# Nanobody variants against a NUMOD4 motif-containing HNH endonuclease

The target is a NUMOD4 motif-containing HNH endonuclease from Lactobacillaceae.

Target sequence: MIEQWKNITGFAGRYQVSSFGRVRSLDMFVNGKVRHGKILTNRSRSDGYQDVLLSYNGKQYRQKVHRLVAQAFVVNPDGLKEVNHKDEDKTNNAVENLEWCTRKYNNAYHGLLSRREPSVNIRVKALFNDKQK

Starting nanobody, numbered sequentially along the chain: QVQLQESGGGLVQPGGSLRLSCAASGDVPSISSVGWYRQSPGKQRELVATIFSTGSTYHVYSVKGRFTISRENAKNAWYLQMNSLKPEDTGVYYCHAYTFYEEESWGQGTQVTVSS

Structure prediction before any mutation:
């Protein structure tokens, strides 16, 4: 599989996200100097998701990596609001592991109050597949 | 890892033109920018022009309007079109690539000589 890169919307083309869940800044000319782009570090949050810190107009914005990947690479014709990790590994932000979903589906898939067994998650996924469309 | 090979240098009279070429191989998708640098005898290597992965360009003041950096994506090649050449443009011209992994690669250089 070949890693693909797309612009992150809302940052004037300064950042890109890849189909493998990497984020990079692009080279730019600022105040008579070249600012070289680079691969950014994905940082782990206490809730297990990864985020990255993006800058625009002197302000900093935390962006969850799985959402950036889904927004760039996963069609969302129904306007669903959340992004699910299919393998339940919140550090696996490859596009193949991501899907748009409802909050109800996402909560049932992963469990809010207790850890669920994989067999429970398979049953929950089957219950919601047609209704989520 | 990126490898660079320059070509197109030579001897030219003042007011003449040359086109330098830089062919890249290896991990070309990792390149974030390509630039041309030059080194005159007894001087330090200096930037001439840069093209970024976005397609934006920068040319130093002394070559603005005379030199143009460009890219041909299908060939993994970059060019420096040099018009209205002056004796002060004489030097060794180097292709330089910078990567998103903060790595640099240099070509071996090509001689440009502008004299009557």
């Amino acid at each position: 599989m070949i890693e693909q890169w797309k612009n992150i919307t809302g940052f004037a083309g300064r950042y890109q996200v890849s189909s493998f869940g990497r984020v990079r800044s692009l080279d730019m000319f600022v105040n008579g100097k070249v600012r070289h782009g680079k691969i950014l570090t994905n940082r782990s949050r206490s809730d297990g998701y990864q985020d990255v810190l993006l800058s625009y107009n002197g302000k900093q914005y935390r962006q969850k990596v799985h959402r950036l990947v889904a927004q760039a690479f996963v069609v969302n014709p129904d306007g669903l609001k959340e992004v699910n990790h299919k393998d339940e590994d919140k550090t696996n932000n490859a596009v193949e592991n991501l899907e748009w979903c409802t909050r109800k589906y996402n909560n049932a898939y992963h469990g809010l109050l207790s850890r669920r067994e994989p067999s429970v998650n398979i049953r929950v996924k089957a219950l919601f597949n047609d209704k989520q469309k | 890892q990126v490898q660079l090979q320059e070509s197109g240098g030579g001897l030219v009279q003042p007011g003449g033109s040359l086109r330098l070429s830089c062919a890249a191989s290896g991990d070309v998708p990792s390149i974030s920018s390509v630039g041309w640098y030059r080194q005159s005898p007894g001087k330090q290597r200096e930037l001439v022009a840069t093209i970024f992965s976005t397609g934006s360009t920068y040319h130093v003041y002394s070559v603005k309007g005379r030199f143009t950096i460009s890219r041909e994506n299908a060939k993994n090649a970059w060019y420096l079109q040099m018009n209205s050449l002056k004796p002060e443009d004489t030097g060794v011209y180097y292709c330089h690539a910078y990567t998103f992994y903060e790595e640099e690669s240099w070509g071996q250089g090509t001689q440009v000589t502008v004299s009557s």

All structures and effects described here are computed predictions, and none has been measured experimentally.

1. What happens on changing the binder's phenylalanine 100 to aspartate, in CDR3? Prediction: The edit is predicted to weaken binding. It trades a large aromatic ring for a short, charged side chain, but neither the starting design nor the variant can be placed reliably on the target, so contacts cannot explain the loss. The starting design remains the parent, the best design so far, on which each edit is made.

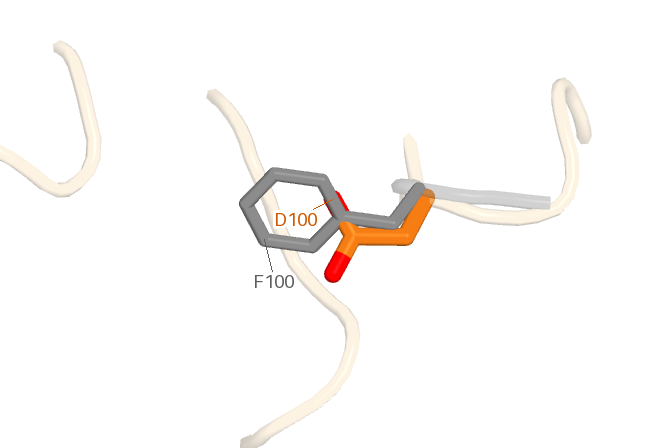
Phenylalanine 100 to aspartate, with the old binder laid onto the new pose, the old side chain gray and the new one orange; target residues, blue in close-ups, are too distant to appear. These views use one predicted model apiece and draw its polar contacts as dashes; the discussion ignores those that don't recur across predictions.

2. How does the binder respond to changing serine 32 to proline, in CDR1? Prediction: A predicted loss, and the edit is dropped. Proline restricts the backbone and removes its amide hydrogen, which may not suit this loop. The binding geometry is uncertain both before and after.

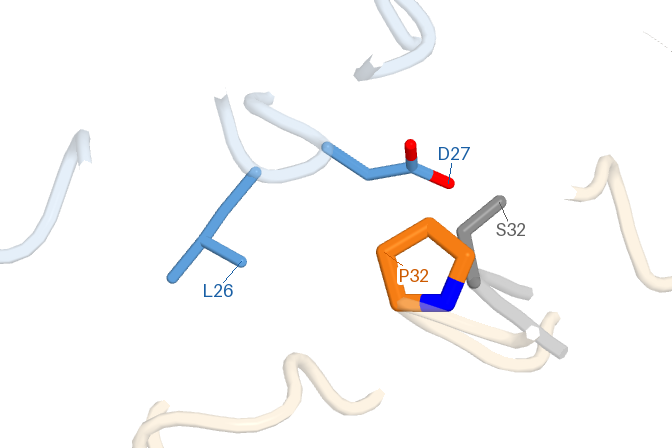
Serine 32 to proline, with the target's Leu26 and Asp27.

3. What about phenylalanine 100 to isoleucine? Prediction: This is predicted to destabilize the complex, so Phe100 stays. Isoleucine is hydrophobic too, but smaller and branched. Hydrophobicity alone may therefore be insufficient here, though there are no dependable contacts to confirm it.

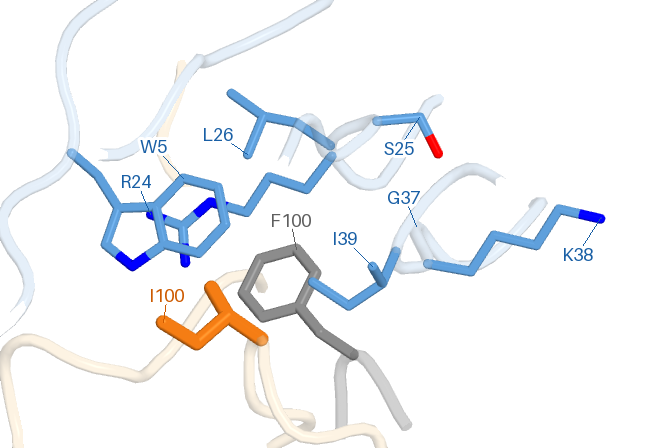
Phenylalanine 100 to isoleucine, with target residues including Arg24, Leu26 and Ile39.

4. What follows from changing tyrosine 98 to leucine, also in CDR3? Prediction: Binding is predicted to weaken, and the parent is kept. Leucine lacks both the ring and the hydroxyl of tyrosine. With neither design settling into a clear position, it is not possible to say which matters.

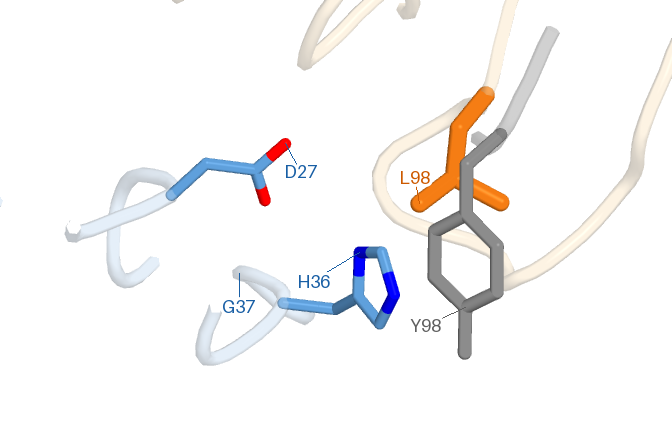
Tyrosine 98 to leucine, with the target's Asp27, His36 and Gly37.

5. What is the effect of tyrosine 101 to glutamine, further along that loop? Prediction: The result is a predicted loss, so Tyr101 is retained. Glutamine can still form hydrogen bonds but offers no aromatic face. The models are again too uncertain to tie the result to a contact.

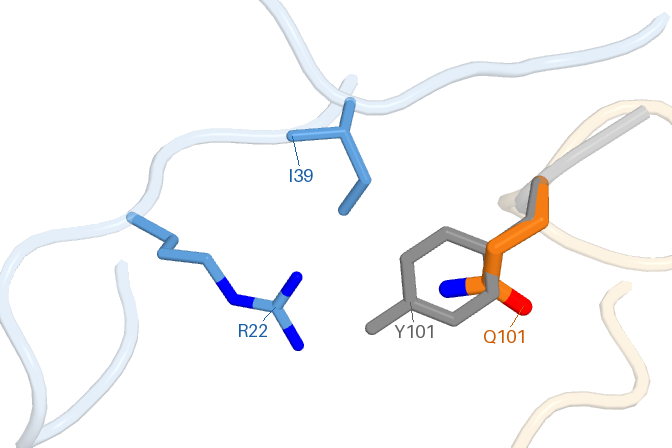
Tyrosine 101 to glutamine, with the target's Arg22 and Ile39.

6. What does serine 32 to glycine do? Prediction: It is predicted to strengthen binding, and the variant becomes the parent. The nanobody now takes up a defined position, with Gly32 just grazing the target's Asp27. So light a contact hardly explains the gain. More plausibly, removing the side chain makes room or lets CDR1 bend in a way that serine and proline resist.

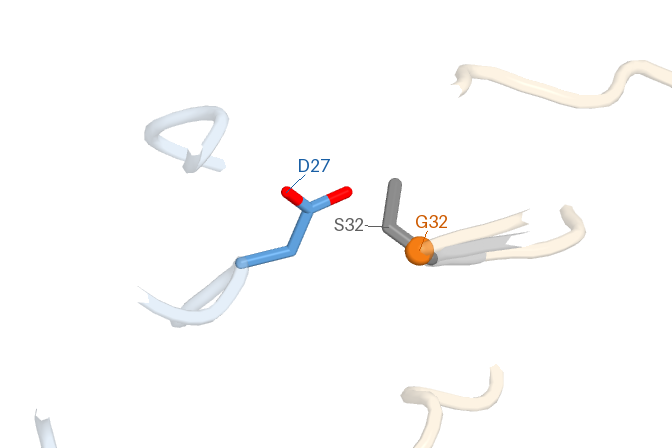
Serine 32 to glycine, with the target's Asp27.

7. How does glycine 32 to glutamate compare with this parent? Prediction: A large predicted loss, so Gly32 stays. The light contact with the target's Asp27 gives way to an uncertain placement of the whole binder. Glutamate may crowd the site or restrict the loop, and its negative charge could also repel that aspartate.

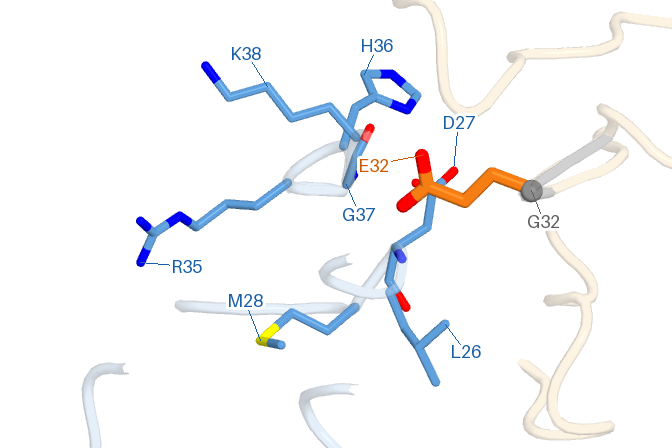
Glycine 32 to glutamate, laid onto the parent's pose, with target residues including Asp27, His36 and Lys38.

8. In CDR2, what comes of changing serine 56 to tyrosine? Prediction: The edit is predicted to stabilize the complex greatly and is carried forward with Gly32. Ser56 has no consistent partner, whereas Tyr56 lies against Phe29 in a target strand. The longer side chain probably helps by burying nonpolar surface between the two rings. Elsewhere, the binder's Phe100 gains contact with the target's Gly37 and the binder's Thr50 loses contact with the target's Val34, so a shift in fit may contribute.

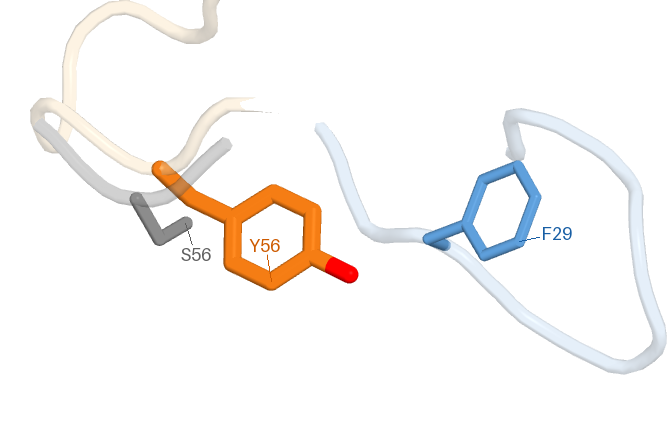
Serine 56 to tyrosine, with the target's Phe29.

9. What happens with tyrosine 98 to histidine? Prediction: Predicted binding is about the same, and the parent keeps Tyr98. Both residues rest against His36 in a target loop. Histidine is smaller but, unlike leucine, still supplies a flat ring with polar atoms, which seems to be enough.

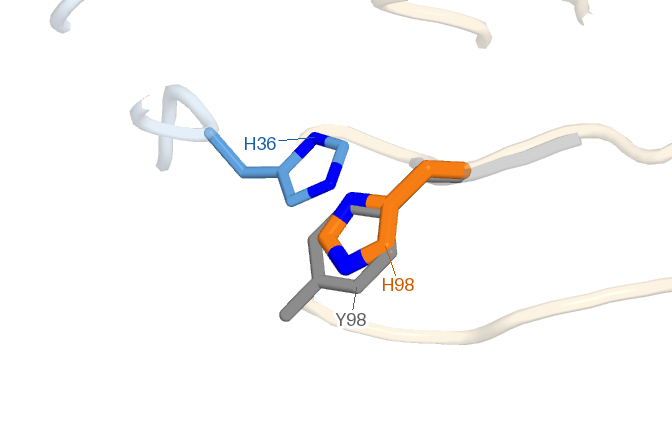
Tyrosine 98 to histidine, with the target's His36.

10. And tyrosine 58 to histidine, in CDR2? Prediction: There is no appreciable predicted change, so the edit is not adopted. His58 meets the target's Phe29 just as Tyr58 does. This suggests that the contact can be made by either ring and does not depend on the tyrosine hydroxyl.

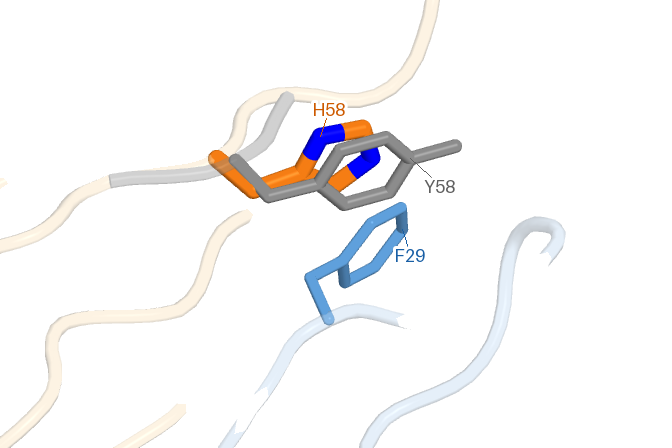
Tyrosine 58 to histidine, with the target's Phe29.

11. What is the outcome of tyrosine 98 to phenylalanine? Prediction: Binding is predicted to weaken sharply, and Tyr98 stays. The parent's tyrosine contacts the target's His36, but without its hydroxyl the binder has no reliable placement. Since histidine is tolerated and leucine and phenylalanine are not, the position appears to need a polar group. No hydrogen bond from Tyr98 to the target is seen, so the contacts leave the reason open.

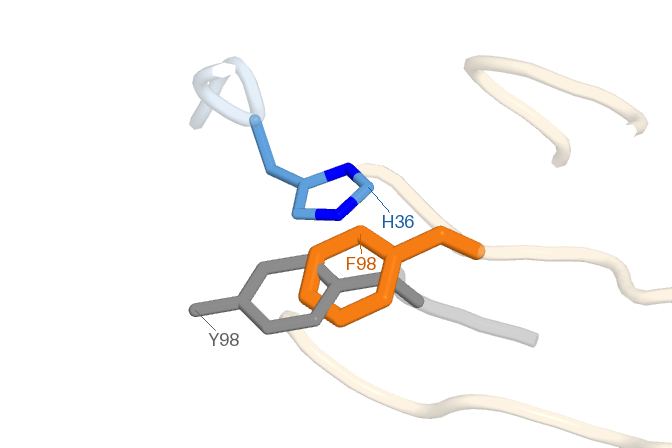
Tyrosine 98 to phenylalanine, with the target's His36.

12. How does serine 53 to lysine, in CDR2, fare? Prediction: It brings a large predicted loss and is discarded. Ser53 only brushes the target's Leu26, yet replacing it leaves the arrangement of the complex unresolved. A long, positive side chain may fit poorly beside that hydrophobic residue and the target's nearby Arg24, which is also positive.

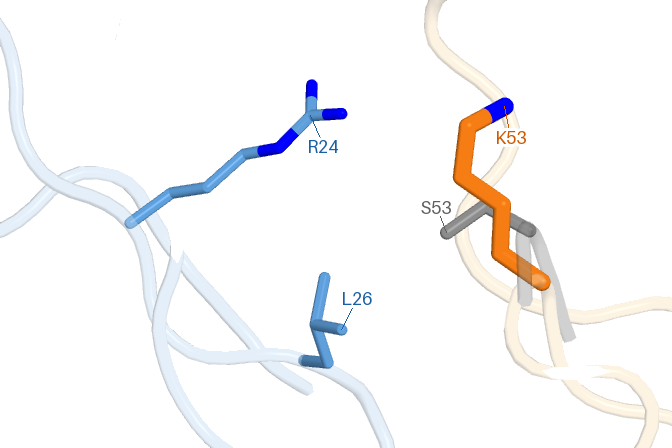
Serine 53 to lysine, with the target's Arg24 and Leu26.

13. What does phenylalanine 100 to serine do to the complex? Prediction: It is predicted to destabilize the complex severely, so Phe100 is kept. In the parent, Phe100 nestles among the target's Arg24, Leu26, Gly37, Lys38 and Ile39, and forms a backbone-to-backbone hydrogen bond with Ile39. The variant has no well-defined binding mode. Serine could in principle make the same backbone bond, so the missing ring is the likelier cause. Aspartate and isoleucine also give predicted losses, consistent with a site that favors a broad aromatic side chain.

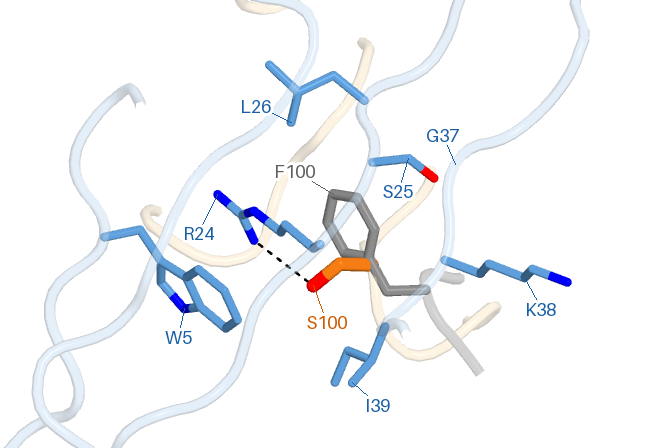
Phenylalanine 100 to serine, with target residues including Arg24, Leu26, Gly37, Lys38 and Ile39.

14. What results from threonine 54 to tyrosine, in CDR2? Prediction: A predicted gain, and Tyr54 joins Gly32 and Tyr56 in the parent. Thr54 already leans on the target's Leu26. Tyrosine keeps that contact and adds a hydrogen bond to the backbone of the target's Asp27. Its reach probably lets it serve both the nonpolar side chain and the polar backbone of this loop.

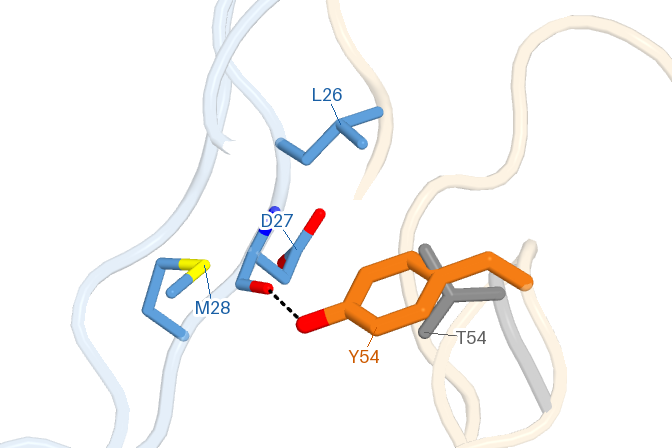
Threonine 54 to tyrosine, with the target's Leu26, Asp27 and Met28.

15. With Tyr54 in place, what is the effect of tyrosine 98 to histidine? Prediction: The predicted stability of the complex is essentially unchanged, and Tyr98 is retained. Either ring again sits against the target's His36. The tolerance for histidine thus holds in two different parents, with no evident advantage in either.

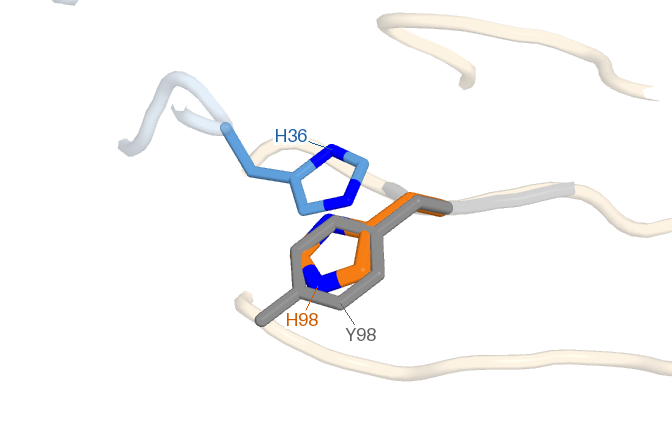
Tyrosine 98 to histidine in the Tyr54 parent, with the target's His36.

16. In CDR1, what about serine 33 to arginine? Prediction: The edit is predicted to weaken binding greatly and is set aside. Ser33 sits against the target's Asp27 and hydrogen-bonds to it, while the variant cannot be positioned with any certainty. Arginine could pair with aspartate by charge, but it is probably too long for a gap that serine already bridges.

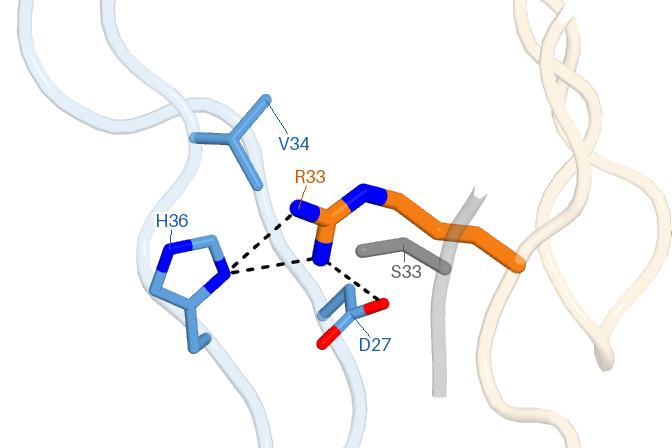
Serine 33 to arginine, with the target's Asp27, Val34 and His36.

17. What follows from phenylalanine 52 to tyrosine, in CDR2? Prediction: The predicted loss is large, so Phe52 remains. Its ring is surrounded by the target's Asp27, Met28, Phe29 and Val34, and adding a hydroxyl leaves no dependable model of the complex. In this largely hydrophobic spot, the hydroxyl may clash or be buried without a hydrogen-bond partner.

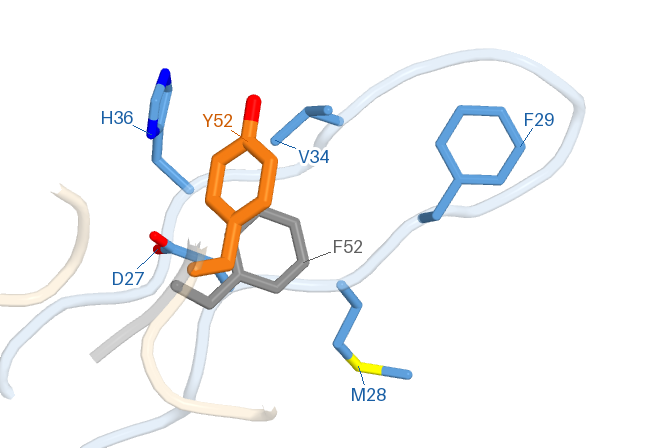
Phenylalanine 52 to tyrosine, with target residues including Asp27, Met28, Phe29 and Val34.

18. How does the binder respond to glycine 32 to lysine? Prediction: The complex is predicted to be far less stable, and Gly32 is kept. Glycine skims the target's Asp27, but with lysine the binder's position becomes uncertain despite the complementary charge. Both glutamate and lysine give large predicted losses, and serine and proline also trail glycine, so space or backbone freedom probably matters more than charge.

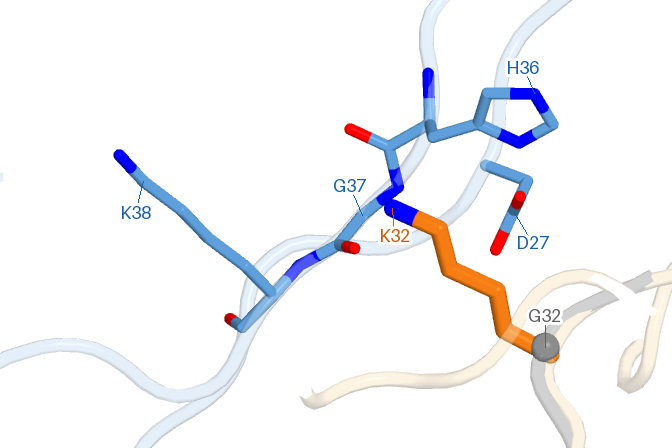
Glycine 32 to lysine, laid onto the parent's pose, with the target's Asp27, His36, Gly37 and Lys38.

The best design overall is variant 14, which carries serine 32 to glycine, serine 56 to tyrosine and threonine 54 to tyrosine. It shows a large predicted gain over the starting nanobody, and its modelled interface is well defined.

Final sequence: QVQLQESGGGLVQPGGSLRLSCAASGDVPSIGSVGWYRQSPGKQRELVATIFSYGYTYHVYSVKGRFTISRENAKNAWYLQMNSLKPEDTGVYYCHAYTFYEEESWGQGTQVTVSS

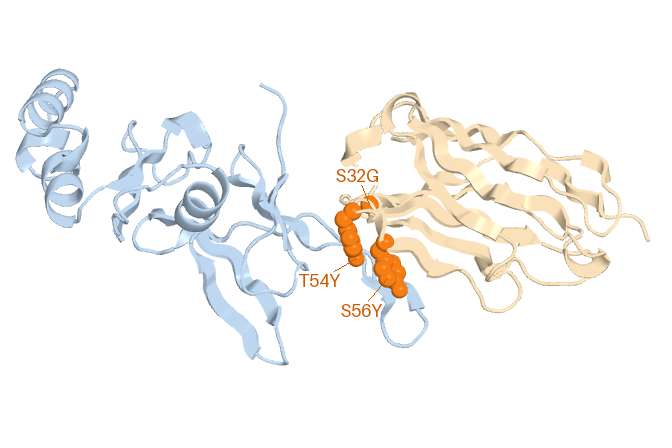
The whole final complex, with the target pale blue, the binder pale orange and the side chains that differ from the start shown as orange spheres.

Against this target, the predictions favor aromatic rings spread over the strands and loops between its Arg22 and Ile39. In CDR2, the binder's Phe52 fills the patch around the target's Met28, Phe29 and Val34. Tyr56 and Tyr58 also meet that Phe29, with histidine tolerated at 58. Tyr54 combines contact with the target's Leu26 and a hydrogen bond to its Asp27 backbone.

In CDR3, the models favor phenylalanine at 100, among the target's Arg24, Leu26 and Gly37 to Ile39, and a polar ring, tyrosine or histidine, at 98 against the target's His36. The binder's Tyr101 hydrogen-bonds to the target's Arg22 and contacts its Ile39. Glu102 lies against the target's Lys38, although no variant tests it.

Beside the target's Asp27 and Leu26, the predictions favor small binder residues: glycine at 32, a hydrogen-bonding serine at 33 and serine at 53. They argue against long, charged side chains at these positions, even where the charges look complementary. They also disfavor adding a hydroxyl at 52, removing the polar group at 98, or giving up the ring at 100 or 101.